Target, a TfoX-like protein from Actinomycetes: MKPKISLKARLAYDDVAKGLADAGVVQGSMFGMPCLKIEKKMLGGLYGDAMTFKLPPEPREEALALTGAEHFDPGMGRPMKEWVVIPLEHSESWPKYAELALEFVSK

Starting design, a 90-residue minibinder: MTKKERLIRFMRRAVDNIKEHISDKGTRREREEVTRGVEAAYRKNKRRIENARNDDQIDDGAVGFFDGLTEAVSDNLSLEEGMTLADVFN

Folding the sequences together gives this model.
């Protein structure tokens, strides 16, 4: 079953994508999930009314302290420790974590 | 069944689901490339999990598998069409 995406979440996600376009980040899809990619690497995506980001340890801990944030589980029954899901209520932080994710996956 | 064995079986099922999804799509060359990539991701991370000495190392293998799957399919977007997270991991 696909996660449902509200218009509000989609618009906030699109704004994040626009902010990274000059850096070479493109919008795509991965297993049906809208995602942001640099070259072949996924740095984040839109999962339901949340965004997930692949983050290094310190930003990861910071993001997990946000109410409702948790590790991303794509359906494996195990959290992906480097991936954090940040809910729509914290979408003002999405651009920050998208830039940190871009830095992390570009290394 | 151990934690390692459950995860490895789950990973095998995910790879097999991808292979089934793409079996009637694209060119033979494209299917062979994706199959090679997902099978390589499976073999590498299965070995990592088998050799893991603690839960953190098992989790590293799970992340490595997920990342490897997404990289293997990223060059063949036509083959990914219609395939969802649920299709892969159910």

The site centred on a hydrophobic patch formed by target M30, F31, F72, P74, M76, M80 and W83, bordered by the positively charged K40, K54, R78 and K81. The binder covered it with helices 1, 3 and 4 and the loop before helix 4. All structures and binding outcomes here were computed, not measured. Each mutant was made from the running best, initially the starting design, and compared with it. Its edits were carried forward only where stated.

The first mutant combined T70→I and L85→V. Binder T70, in helix 3, had rested on target M30 and F31, while L85, in helix 4, touched target F31 and Y47 and shared a backbone hydrogen bond with F31. Predicted binding was weaker. The mutant could not be placed reliably on the target, and neither edit could be singled out.

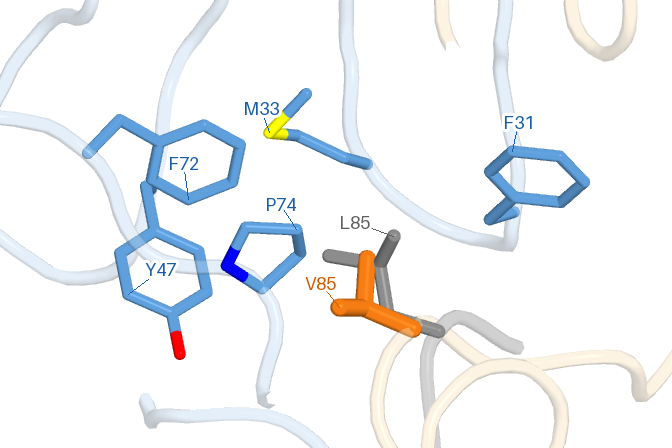
L85→V, with the old side chain gray, the new one orange, and target F31, M33, Y47, F72 and P74 blue. Dashes in these pictures mark polar contacts in a single prediction; only those that persist from model to model count as bonds in the text.

D75→E lengthened a binder loop residue that lay against target K40 and formed a salt bridge with it. The edit was predicted to be harmless. Glutamate kept the salt bridge, suggesting that either acid could reach the flexible lysine.

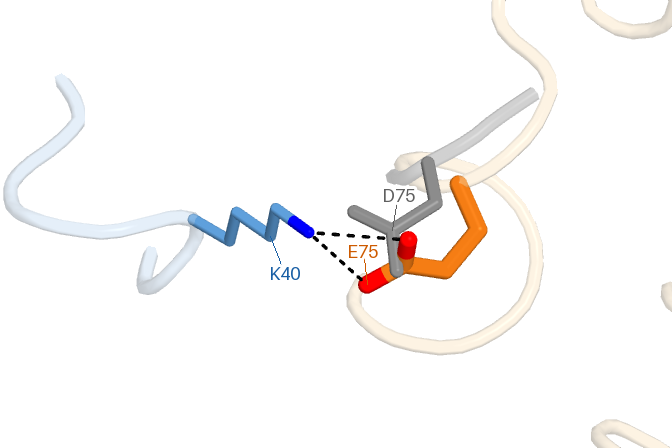
D75→E beside target K40.

L85→I and F89→T both altered helix 4, where L85 met target F31 and Y47, and F89 covered target P74, G75 and M76. Together they were expected to reduce affinity. No dependable binding arrangement emerged. Both replacements branch close to the backbone, which may have suited the helix and its packing poorly.

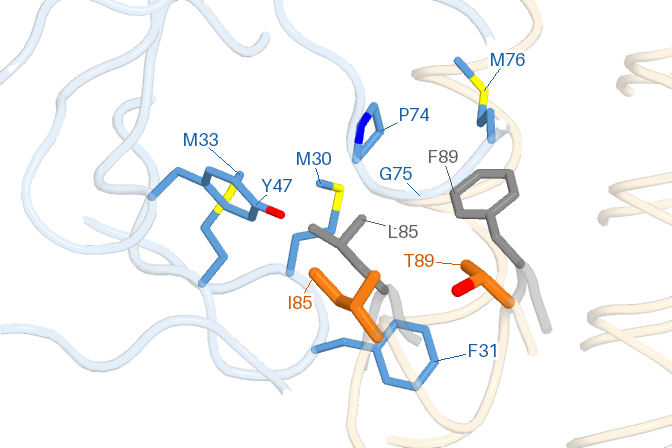
L85→I and F89→T among target residues including F31, Y47, P74 and M76.

M83→L changed a binder loop residue that touched target F31 and made a backbone hydrogen bond with target G32. Predicted affinity was essentially unchanged. Leucine preserved both interactions, plausibly because it is similarly hydrophobic and the hydrogen bond needed no side chain.

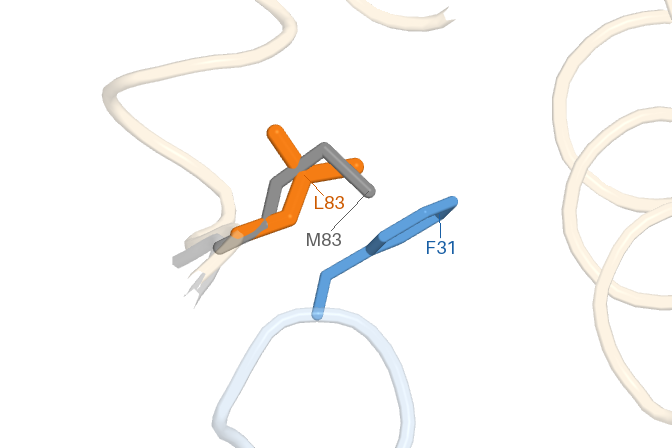
M83→L next to target F31.

D67→T and L69→E came together in helix 3. D67 had formed a salt bridge with target K54, near the like-charged target E82, and L69 had leaned on target F31. Predicted binding was far weaker. The modelled complex was too uncertain to read, but placing a charge against the F31 ring was a likely cost.

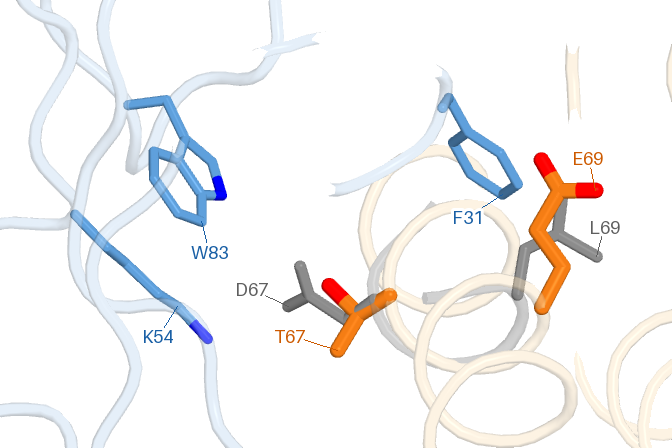
D67→T and L69→E, overlaid on the earlier pose, with target F31, K54 and W83.

D67→S changed that same partner of target K54, while E80→D shortened a binder loop residue that touched target M30 and F31 and hydrogen-bonded to the F31 backbone. Expected affinity stayed about level. S67 only grazed K54, and D80 kept the backbone bond and added one to target S29. The K54 salt bridge thus seemed dispensable, casting more suspicion on L69→E in the previous mutant.

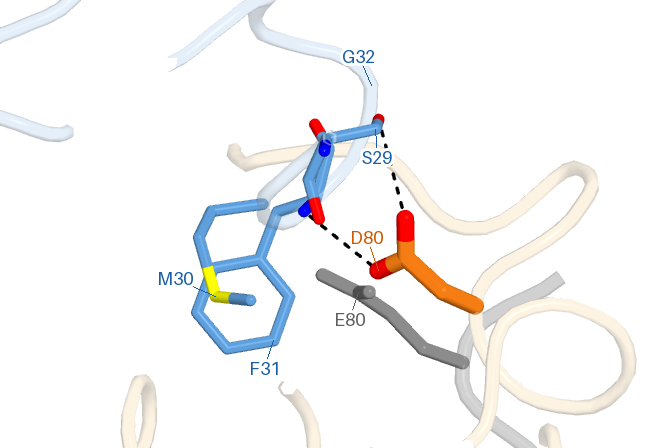
E80→D with target S29, M30, F31 and G32.

F89→L, on its own, replaced the helix 4 ring lying over target P74, G75 and M76. It was predicted to weaken binding. No trustworthy contacts were available, but hydrophobicity alone was apparently not enough: this target loop may have needed a broad, flat partner.

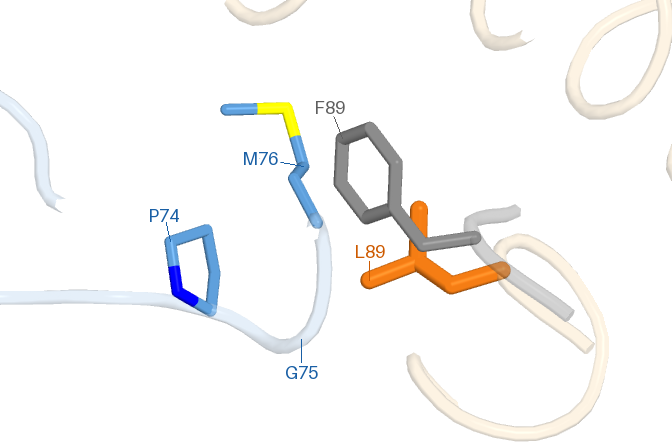
F89→L with target P74, G75 and M76.

D56→N and F66→P were paired in helix 3. D56 had made a salt bridge with target K81, and F66 had nestled among target F72, P74, M80 and W83. The pair was predicted to be harmful. The binder's position became uncertain. Proline removed a central ring and probably disturbed the helix, though the lost charge could also have mattered.

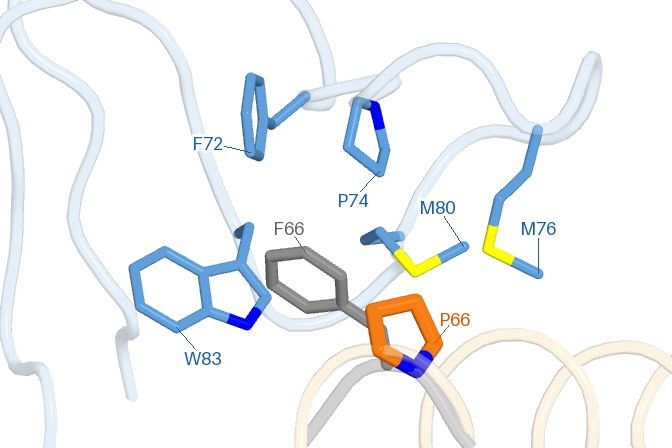
F66→P, overlaid on the earlier pose, with target F72, P74, M76, M80 and W83.

F89→D put an acid in place of the binder ring covering target P74, G75 and M76. Predicted affinity was lower. The complex could not be modelled with confidence, but aspartate, like leucine, presumably failed to supply the ring's wide nonpolar face.

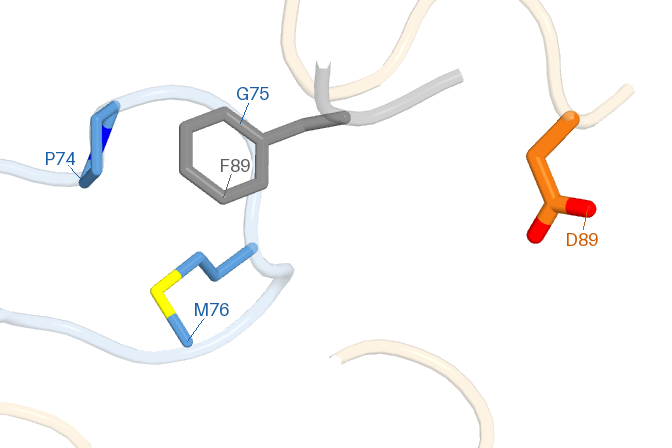
F89→D, overlaid on the earlier pose, with target P74, G75 and M76.

D59→W replaced a helix 3 acid that formed salt bridges with target R78 and K81. The edit was expected to reduce affinity. Its new contacts could not be established, although a bulky neutral ring seemed a poor match for those positive charges.

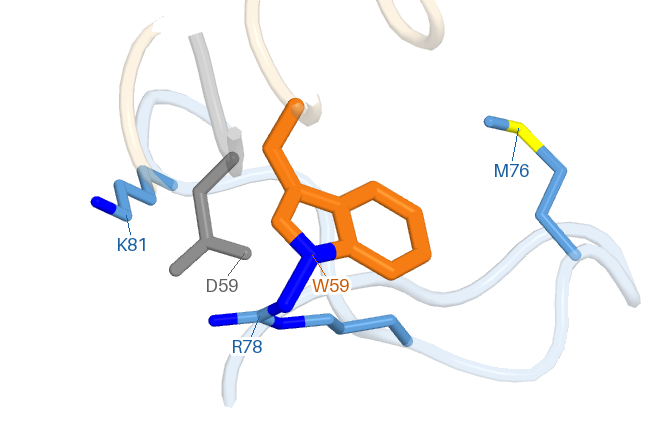
D59→W with target M76, R78 and K81.

E80→I and L85→N changed binder residues that each touched target F31 and hydrogen-bonded to its backbone. Binding was predicted to weaken. No reliable placement was found. A polar asparagine may have been unwelcome beside target F31 and Y47, but this mutant could not separate the edits.

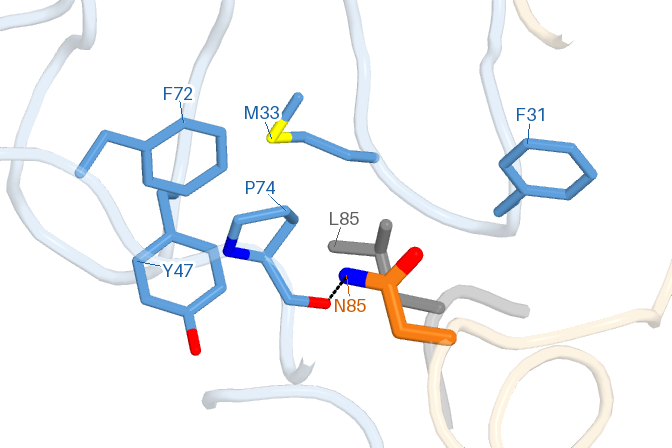
L85→N with target F31, M33, Y47, F72 and P74.

A62→V and F66→W enlarged side chains one turn apart in helix 3. A62 had scarcely reached target M76, R78 and M80, while F66 sat against target F72, P74, M80 and W83. Predicted binding was far stronger, and this mutant became the running best. V62 settled onto M76, and W66 kept the old ring's partners while also reaching target F31, M33 and M42. Together they probably filled the hydrophobic centre more completely.

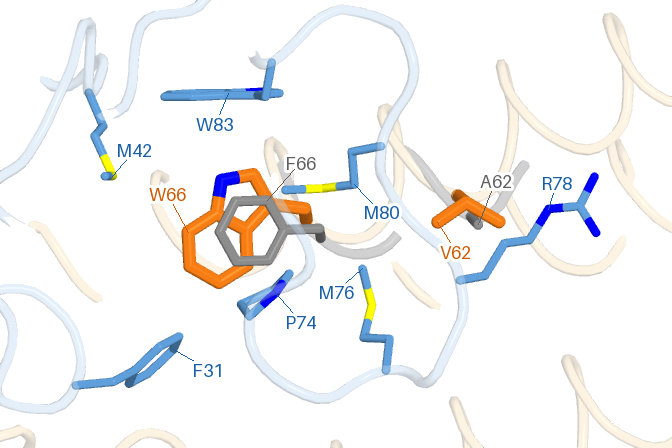
A62→V and F66→W among target residues including F31, M42, M76 and W83.

D55→L and E71→V removed acids from helix 3. D55 had formed a salt bridge with target R78, whereas E71 only brushed target K40 and K41. The edits were predicted to be harmless. Both new side chains made only glancing contact, suggesting that these edge positions contributed little.

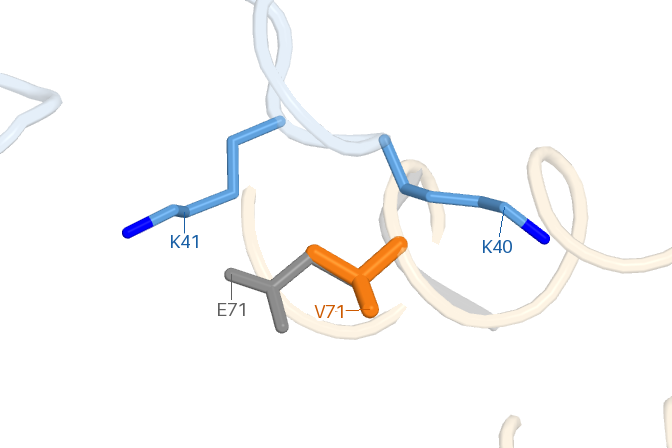
E71→V near target K40 and K41.

K3→E and F10→K altered helix 1, where K3 sat near the like-charged target R78 and F10 rested on target M76. Predicted affinity was much higher, so both edits joined the running best. E3 formed a salt bridge with R78, and K10 still lay against M76. Binder R6 gained hydrogen bonds to the backbone of target M76 and G77, and binder M11 reached M76, although some contacts elsewhere were lost. Turning repulsion into attraction was a plausible cause, but neither edit was tested alone.

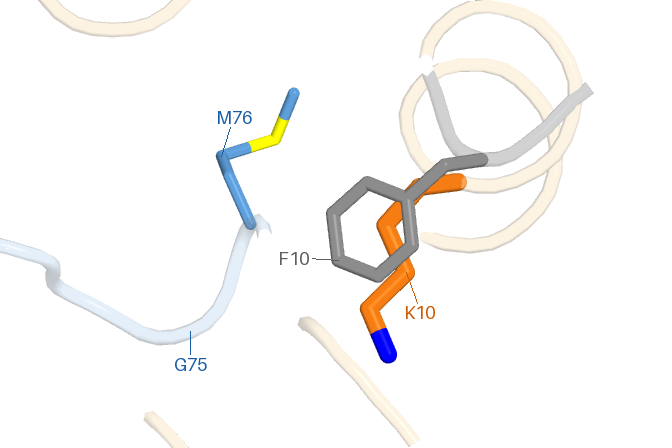
F10→K beside target G75 and M76.

D75→K and M83→H changed the binder loop, where D75 paired with target K40 and M83 shared a backbone hydrogen bond with target G32. They were predicted to weaken binding greatly. Neither new residue held a lasting contact, and the binder shifted on the target. Repulsion between binder K75 and target K40 may have helped dislodge the loop.

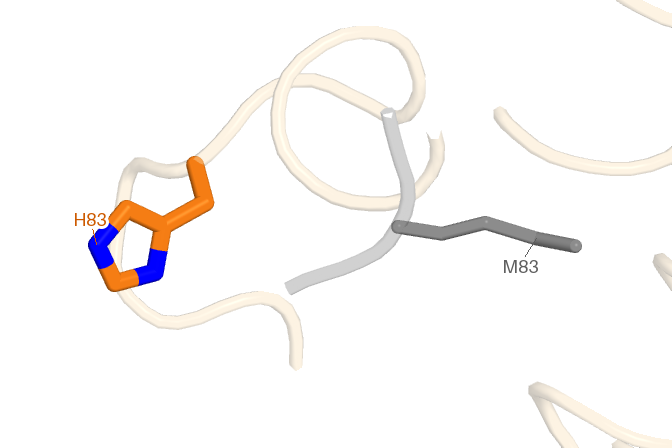
M83→H, with the earlier binder overlaid on the new pose.

E3→V and L85→V replaced the salt-bridge partner of target R78 and the leucine now touching target F31, Y47 and P74. Expected affinity fell sharply. V3 hardly reached R78, and binder R6 lost its bond to target G77. V85 kept its backbone hydrogen bond but no longer touched Y47. The missing charge and the shorter reach could both have contributed.

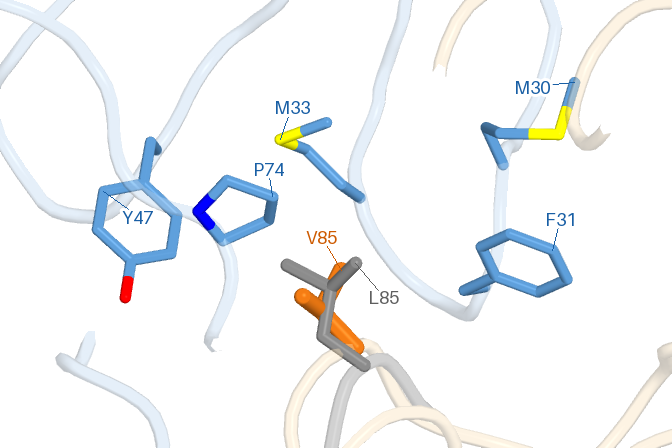
L85→V with target M30, F31, M33, Y47 and P74.

E3→W came with S74→D. E3 had paired with target R78, while S74, in helix 3, touched target K40 and hydrogen-bonded to its backbone. The combination was predicted to be harmful. D74 gained salt bridges with target K37 and K40, but W3 found no stable partner, and binder R6 lost its bonds to target M76 and G77. The losses along helix 1 may have outweighed the new charge pairs.

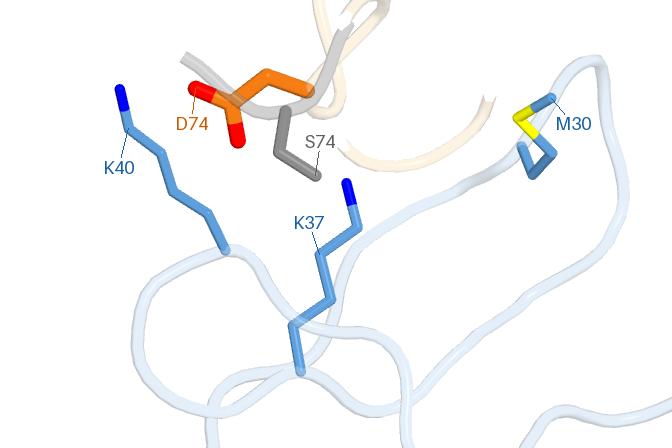
S74→D with target M30, K37 and K40.

E80→I, this time alone, replaced the binder loop glutamate that touched target F31 and hydrogen-bonded to its backbone. It was predicted to strengthen binding and was kept in the running best. I80 gave up the hydrogen bond but stayed against F31. Binder S74 gained hydrogen bonds to target K37, and binder D59 replaced D60 in pairing with target K81. A nonpolar side chain probably suited the F31 ring. This also pointed to L85→N as the earlier liability, though the surrounding design had since changed.

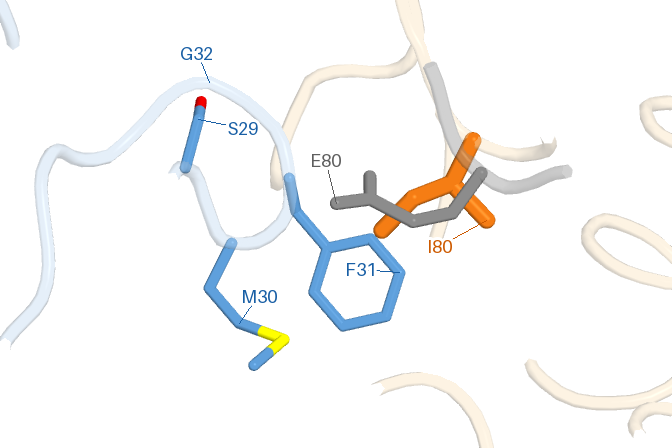
E80→I with target S29, M30, F31 and G32.

The best design overall carried K3→E, F10→K, A62→V, F66→W and E80→I, and its predicted binding was far stronger than the start's, with a confidently modelled interface.

Final sequence: MTEKERLIRKMRRAVDNIKEHISDKGTRREREEVTRGVEAAYRKNKRRIENARNDDQIDDGVVGFWDGLTEAVSDNLSLIEGMTLADVFN

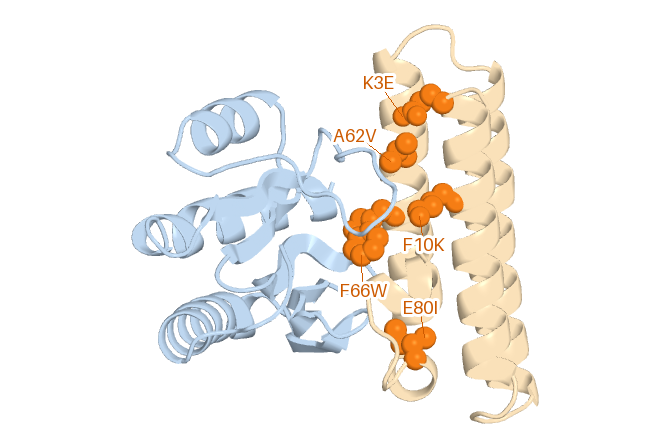
The whole final complex, with the target pale blue, the binder pale orange and the side chains that differ from the start as orange spheres.

For this target, the predictions favored a well-filled hydrophobic centre: binder W66 together with V62, an aromatic ring at 89 over target P74 to M76, and nonpolar side chains at 69, 80 and 85 around target F31. Leucine looked safest at 85, although it was never changed alone. Around that centre, they favored acids at binder 3, 59 and 75, facing target R78, K81 and K40, with E3 introduced alongside K10. Binder 55, 67 and 71 could lose their charge, and 83 accepted leucine. The things to avoid, several inferred from paired edits, were proline within helix 3, smaller side chains at 89, polar ones at 69 or 85, and neutral or positive replacements for the acids at 3, 59 and 75.